# Shaping a nanobody against a PEGA domain protein

The surface covered by this nanobody, on a PEGA domain-containing protein from Myxococcota, combined a loop bearing glutamate and proline, a largely hydrophobic patch of strands, and an exposed stretch of backbone beside a short helix. All structures and binding outcomes described here were computed, and none was measured experimentally.

Target sequence: MSFVTRTLAGLAIVLSTSAAVVACRPAAEPRTVSMRMVGSPANASVTIDDIFVGRLDIVAARGVALPVGTHRVSVEAPGYLPWDKIVEAKEGAGPVRLEVRLVATPD

Starting nanobody: QVQLVESGGALVQPGGSLRLSCAASGFTFGFTKDSWYRQAPGKEREWVAAIFSIGGRTSYEDSVKGRFTISRDDARNTVYLQMNSLKPEDTAVYYCARGDLLGANGERYWGQGTQVTVSS

Predicted starting complex, target first:
Amino acid sequence: MSFVTRTLAGLAIVLSTSAAVVACRPAAEPRTVSMRMVGSPANASVTIDDIFVGRLDIVAARGVALPVGTHRVSVEAPGYLPWDKIVEAKEGAGPVRLEVRLVATPD
Amino acid sequence: QVQLVESGGALVQPGGSLRLSCAASGFTFGFTKDSWYRQAPGKEREWVAAIFSIGGRTSYEDSVKGRFTISRDDARNTVYLQMNSLKPEDTAVYYCARGDLLGANGERYWGQGTQVTVSS
């Protein structure tokens, strides 16, 4: 959290007895969890659930807002063995962090 | 430059159906969340439905669940909202919004809206 003093006003507000009326809240727009990647090679292609997201260096620099739930993350580059992993984006568990170093294919 | 243009709004009788379209331009390809919102006169804008480009995952506000269906056609870069069993309470200006999921701050773009009126 940043500006704790403002959130105190908002949260003193939100978290106090507003919890008592939680059951009456309308459904909210679905949430996302931050995913951060680091690794190599920089020009590798990152795909999530079969959707191309961008180059590894761009994804690493910008991060990803990953929908809550289970995802398959794939990273590929010419001359390297493909990499993939099943990740779980959970609310409240903190960012998903991936370190990806592709392994060159044997000649 | 990103633009979203909604279409398909009309006057319809209760129980009728409409399909709204949201055509996006200025994007070449995206890792996105697309949403429909609506705003009735004198009310705050409210979320209606969302679809993620990842796996076509969808979600809906409770009052429209089972009646509205959001979908996307990636080839046409267009998002749809199929609205069935329309009620007077669905009368509103409907807006589409697109958020770029590549980026922690997620810049969101809005269309200008299309009027849906449900009256007998």

Numbering is sequential along each chain rather than by an antibody scheme, and residues belong to the binder unless marked as the target's. At the start, K33, S35, Y37 and R108 surrounded target E29, while W47, A50, F52 and S59 enclosed target P30. F31, I54 and L102 covered hydrophobic side chains, and the CDR3 backbone paired with that of target R62, G63 and A65. Each design was made from, and compared with, the current lead, initially this sequence.

## CDR2 and its neighbors

Design 1, S53->F/S59->L/A104->Y, was strongly disfavored by the calculation. S53 had grazed target I51, S59 had rested on target P30, and A104 had made a backbone hydrogen bond with target R62. The variant could not be placed reliably on the target. All three replacements were larger, so crowding was plausible, but no single mutation could be blamed.

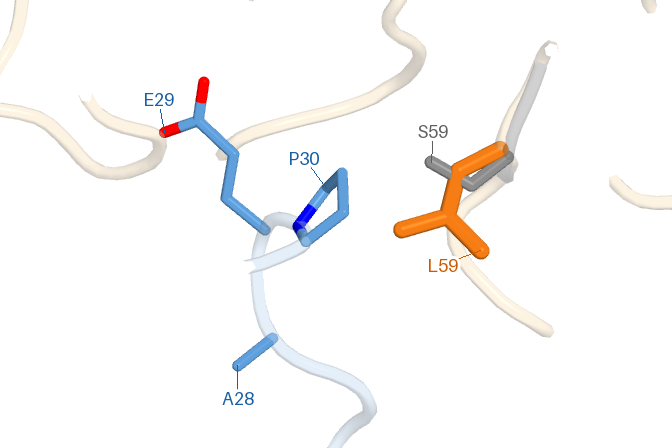
S59->L laid onto the earlier pose near target A28, E29 and P30, with the old side chain gray, the new one orange and target residues blue. Only one of the repeated predictions is pictured each time, with dashes for its possible hydrogen bonds; the text counts only contacts that most of the models share.

In design 2, R57->K left computed binding about the same and was not kept. Arginine had formed a salt bridge with target D49 and hydrogen bonds to target H71 and the target T70 backbone, whereas lysine merely brushed target V68. These polar links apparently contributed little, as often happens where water competes for them.

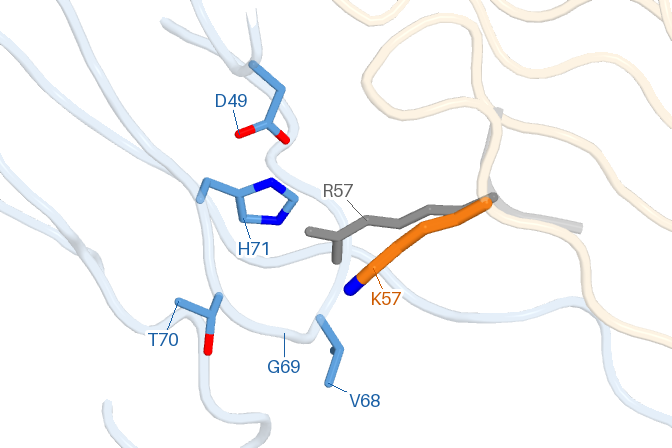
R57->K beside target D49 and V68 through H71.

Design 3, S35->K/S53->L/R57->T, was predicted to be severely damaging. S35 had hydrogen-bonded to target E29, S53 had lain near target I51, and R57 had paired with target D49; afterward, no dependable binding arrangement emerged. Although lysine complements glutamate in charge, it may have been too long for this site. The accompanying mutations left that uncertain.

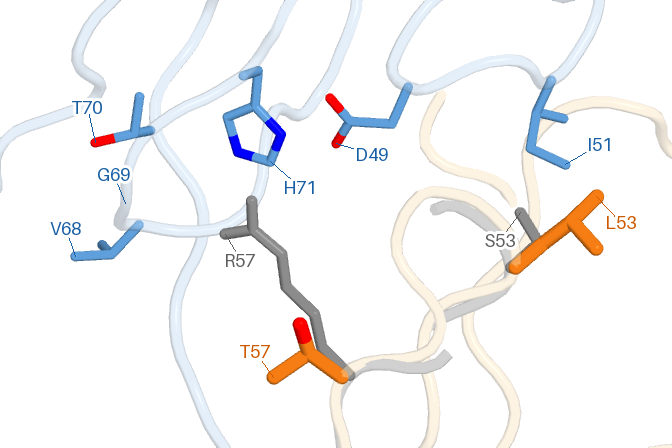
R57->T and S53->L laid onto the earlier pose, with target D49, I51 and V68 through H71.

With G55->L in design 4, computed binding went up, giving a new current lead. Glycine had scarcely reached target D49, while leucine lay against it. Meanwhile, I54 left target I48, and R57 lost its links to target D49 and T70. The added surface contact seemed to outweigh those losses, consistent with design 2.

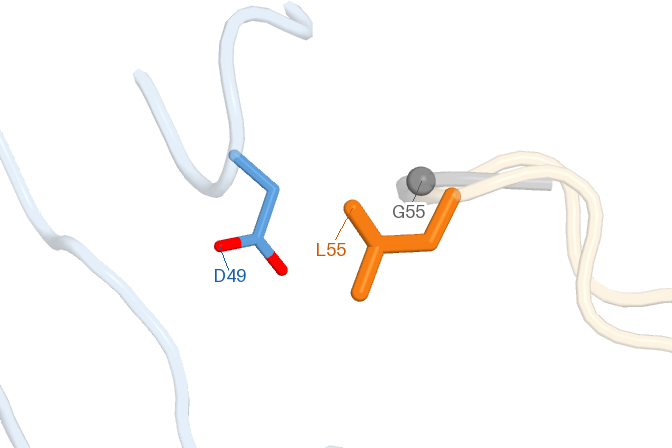
G55->L beside target D49.

Design 5, F52->Q/I54->M/G103->Y, was predicted to destabilize the complex greatly. F52 had spanned target P30 and P67, but glutamine reached only the latter, and A50 also lost target P30. Methionine added contacts with target I51 and H71. In CDR3, tyrosine engaged target R62, but the glycine's backbone bond to target G63 disappeared. The new contacts presumably could not replace proline coverage and backbone pairing.

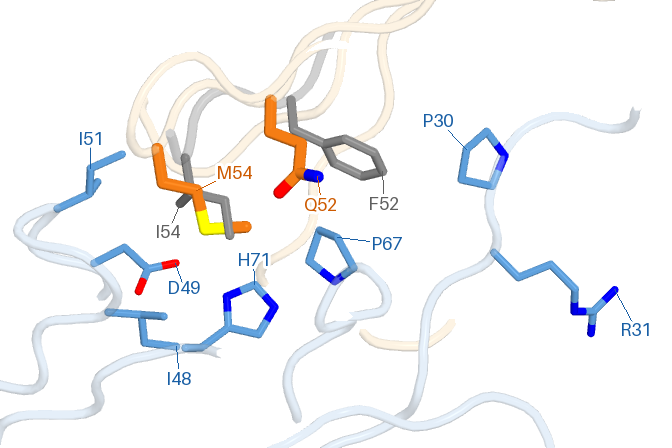
I54->M and F52->Q among target P30, D49, I51, P67 and H71.

## CDR3 between the target's loop and helix

R108->S, in design 6, was expected to hurt binding. The salt bridge to target E29 vanished, and the short, neutral serine found no lasting partner. Target E29 also lost its hydrogen bond from S35 and its packing against Y37. A positive charge within reach of this glutamate therefore appeared useful.

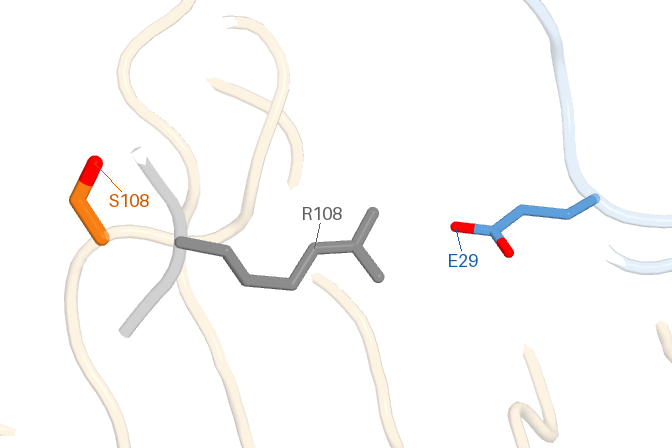
R108->S beside target E29.

Design 7 introduced L102->W, and computed binding fell sharply. Tryptophan retained leucine's contacts with target V53, V59 and R62 and added target V64. However, target R62 lost its salt bridge with D100 and its hydrogen bonds from the backbone at positions 102 and 104, while F31 left target I48. The bulky ring probably displaced its neighbors from a site that leucine already filled.

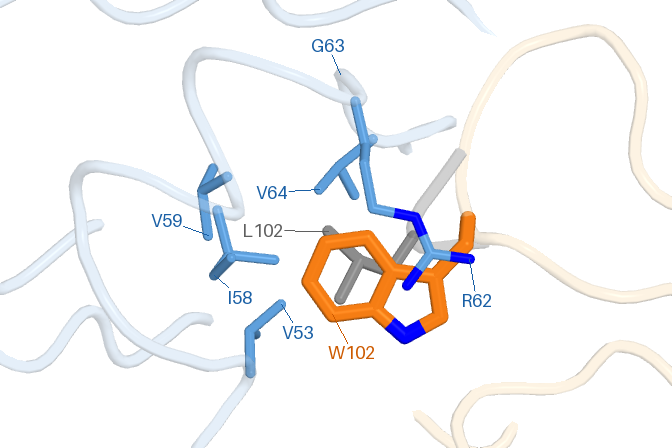
L102->W among target V53, I58, V59 and R62 through V64.

The calculation favored design 8, G99->R, which became the current lead. Glycine had no persistent contact, whereas arginine was long enough to hydrogen-bond to target T32, a likely source of the gain. S35 and Y37 lost the same contacts with target E29 as in design 6, suggesting that the missing salt bridge had caused that earlier decline.

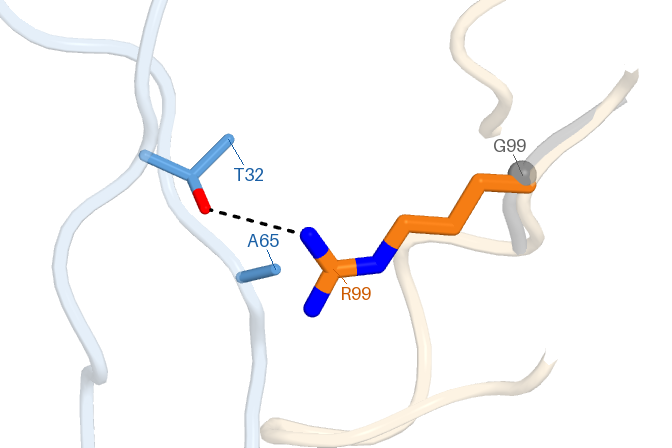
G99->R with target T32 and A65.

## The proline contacts and the strand edge

Design 9, K33->Y/A104->P/N105->D, was predicted to destabilize the complex. Tyrosine still hydrogen-bonded to target E29 but could not reproduce lysine's salt bridge. Proline touched target R36 and G63 but, lacking an amide hydrogen and restricting the backbone, was a poor substitute where alanine had bonded to target R62; that bond was lost. Position 105 had no steady partner before or after. Either lost interaction could have mattered.

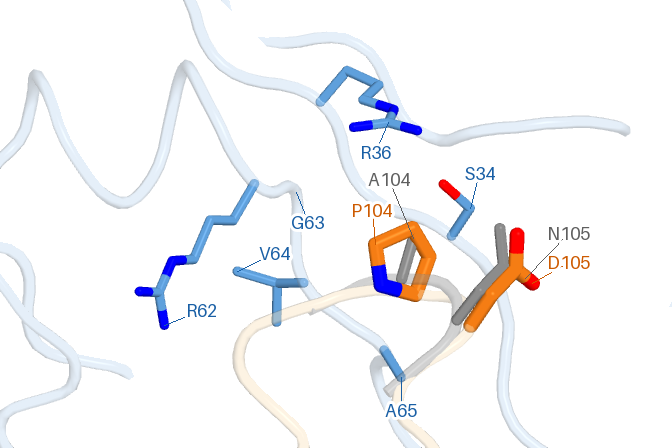
A104->P and N105->D near target S34, R36 and R62 through A65.

For design 10, F52->I/R57->F/N105->D, computed binding went down steeply. F52 had covered target P30, T32 and P67, of which isoleucine kept only the last. Phenylalanine at 57 gave up arginine's hydrogen bond to the target V68 backbone, and position 105 again stayed unengaged. Losing the broad ring at 52 was a plausible cause, though it was not tested alone.

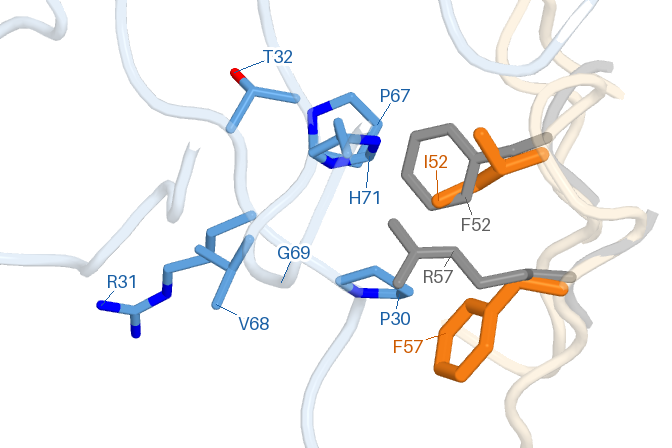
F52->I and R57->F with target P30, T32, P67, V68 and H71.

A104->V, in design 11, was predicted to be tolerated, with no clear gain, and the current lead stood. Valine preserved the backbone bond to target R62 and added contact with target S34, R36 and G63, while K33 ceased to pack against target E29. There was evidently room for a small branched side chain.

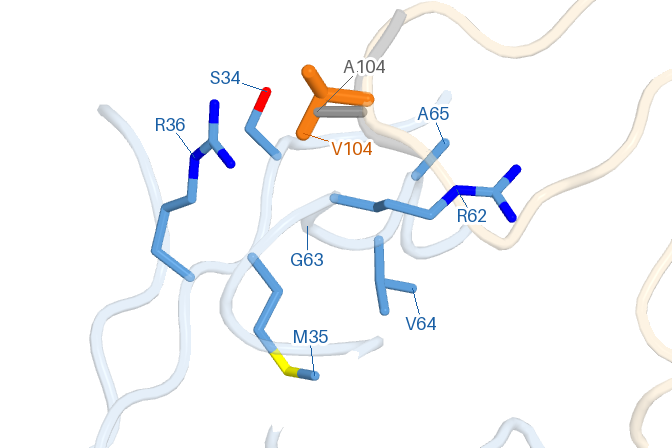
A104->V beside target S34 through R36 and R62 through A65.

## CDR1 and the adjoining CDR2 surface

Design 12, G30->S, made little difference to computed binding and was not adopted. Glycine had only skimmed target I51, and serine formed a hydrogen bond to the backbone of target F52. Such a bond may do little more than replace one to water.

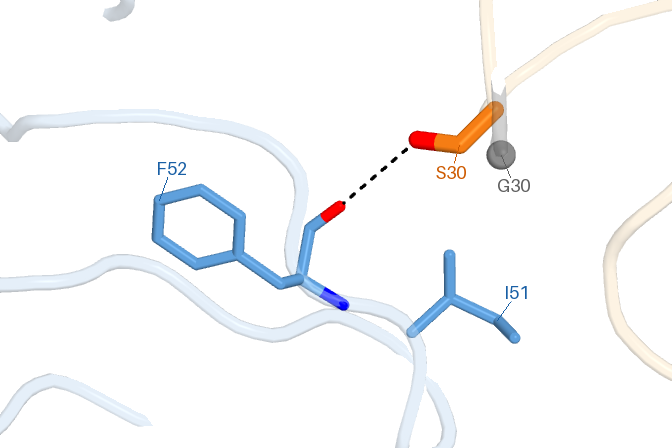
G30->S beside target I51 and F52.

The calculation was indifferent to F29->S in design 13, so the current lead was unchanged. Neither residue held a contact with the target, although K33 lost its packing against target E29. This aromatic ring seemed to lie outside the working interface.

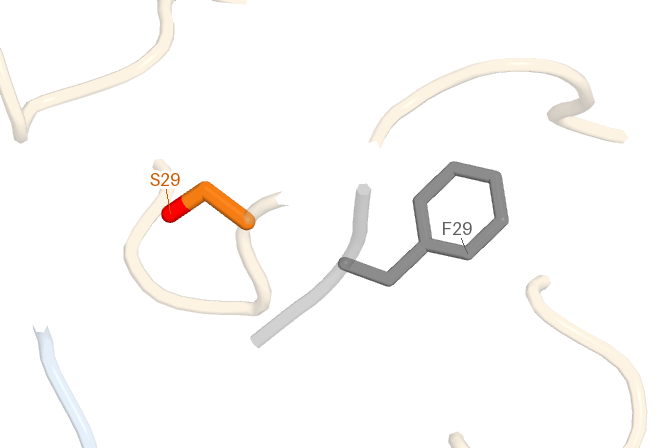
F29->S, with no target residue close enough to be drawn.

Design 14 combined K33->Y/F52->I/I54->T and was expected to hurt binding. Isoleucine at 52 withdrew from target P30 and T32, and threonine at 54 lost target P67 and kept only a glancing contact with target I51. Tyrosine spread over target E29, P30, T32 and P67, but without lysine's salt bridge. A50 and S59 also left target P30. A ring supplied from position 33 apparently could not restore the original arrangement.

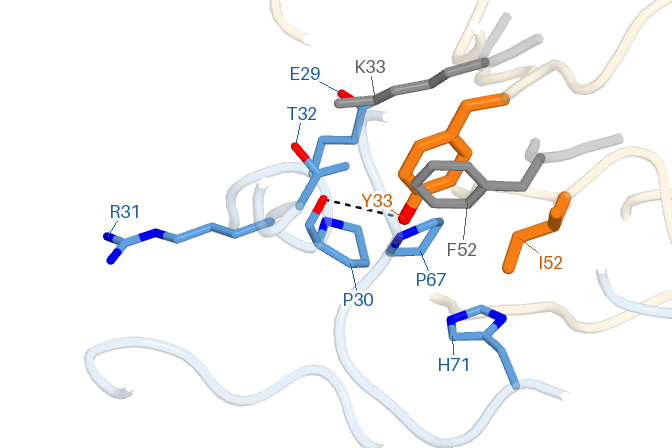
K33->Y and F52->I with target E29 through T32, P67 and H71.

With G56->S in design 15, computed binding held level, and the mutation was not carried forward. Neither glycine nor serine engaged the target steadily. S35 regained its hydrogen bond to target E29, again suggesting that this bond counted for little.

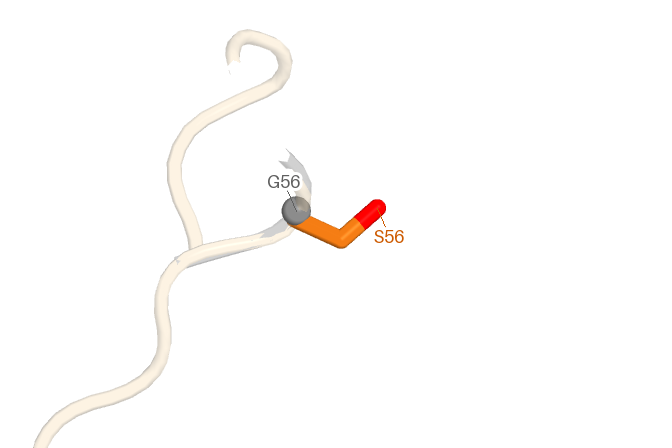
G56->S, with no target residue near enough to be shown.

Design 16, A50->S, was predicted to be neutral and did not replace the current lead. Serine sat against target P30 as alanine had, and Y37 resumed packing against target E29. Small size may have mattered more here than polarity.

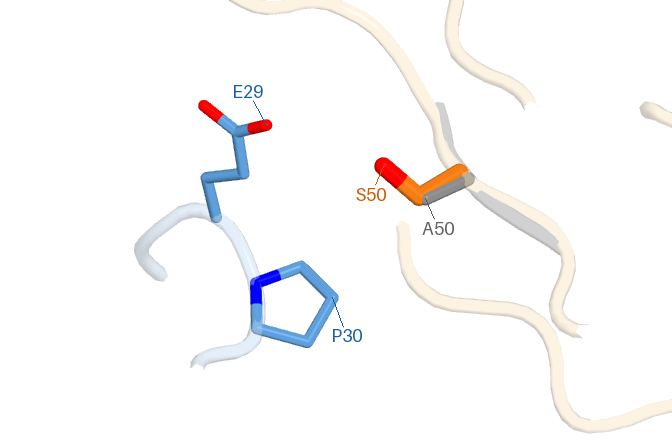
A50->S beside target E29 and P30.

## The binding loops across the target's strands

Design 17, F52->Y/R57->G/L101->N, was heavily disfavored by the calculation. F52 had covered target P30, T32 and P67, R57 had bonded to the target V68 backbone, and L101 had both packed and backbone-paired with target A65. No trustworthy complex was obtained, so contacts could not explain the result. An added hydroxyl, a looser loop and a lost hydrophobic side chain were all possible causes.

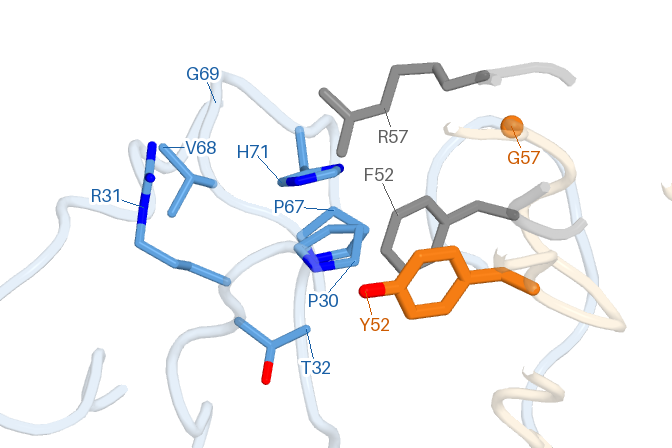
F52->Y and R57->G laid onto the earlier pose, near target P30, T32, P67 and V68.

Design 18, G30->S/F31->L/A104->V, was predicted to be advantageous and became the current lead. Serine again bonded to the backbone of target F52, and valine reached target S34, R36 and G63 while keeping its backbone bond to target R62. Leucine retained phenylalanine's contacts with target I51 and V53 but released target I48 and V64. Since G30->S and A104->V had each been neutral alone, the gain could have come from F31->L or from the combination.

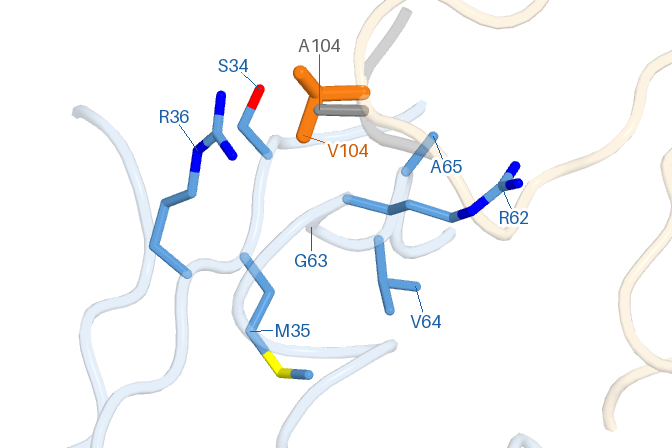
A104->V with target S34, R36, R62 and G63.

In design 19, F52->I/S53->I/V104->W drove computed binding far down. Position 52 lost target T32, and position 53 lost its faint contact with target I51. Tryptophan kept the backbone bond and added packing against target M35 and R62, but elsewhere L31 left target I51 and L55 shifted from target D49 to target H71. The smaller residue at 52 or the added bulk at 53 or 104 may have unsettled the fit.

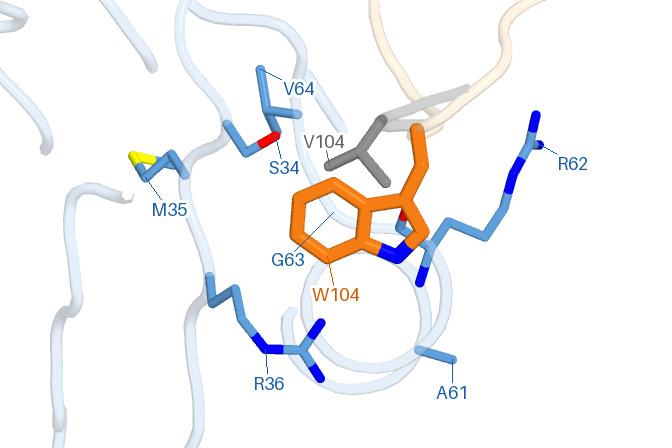
V104->W beside target S34 through R36 and A61 through V64.

## The whole interface

Design 18 was the best overall, with computed binding far above that of the starting nanobody. It carried G30->S/F31->L/G55->L/G99->R/A104->V, and its interface was predicted with confidence.

Final nanobody: QVQLVESGGALVQPGGSLRLSCAASGFTFSLTKDSWYRQAPGKEREWVAAIFSILGRTSYEDSVKGRFTISRDDARNTVYLQMNSLKPEDTAVYYCARRDLLGVNGERYWGQGTQVTVSS

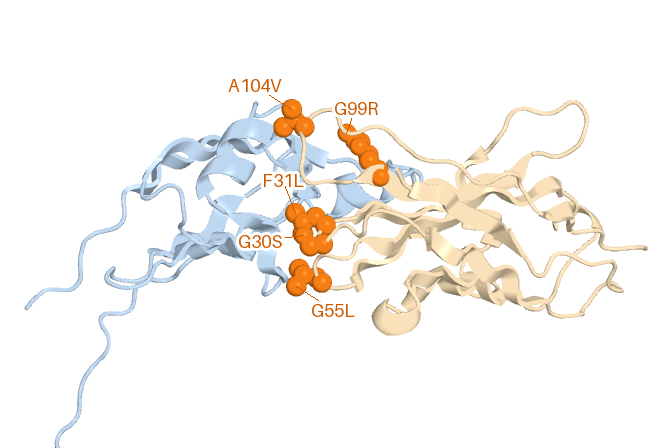
The final complex, with the target pale blue, the binder pale orange and side chains that differ from the start as orange spheres.

At the target's loop, the predictions favored positive charge and hydrogen-bond donors around target E29, supplied by K33, Y37 and R108, and an enclosure for target P30 built from W47, F52 and small residues at 50 and 59. Arginine was favored at both 99 and 108 in single mutations, although neither appeared among the final complex's main contacts. Phenylalanine at 52 bridged target P30, T32 and P67. Every design replacing it was disfavored, though always with other mutations present.

Across the strands and helix, the predictions favored moderate aliphatic side chains, as in L31, I54, L55, L101, L102 and V104, with positions 101, 103 and 104 free to pair with the target's backbone. Alanine also served at 104, and positions 29, 30, 50 and 56 tolerated serine. The calculations argued against tryptophan at 102 and against removing the charge at 108. Less certainly, because those mutations came in groups, they argued against tyrosine at 33 or 103 and proline or large rings at 104. Extra contacts were not enough to raise predicted binding when the charge pairing, proline coverage or backbone bonds gave way.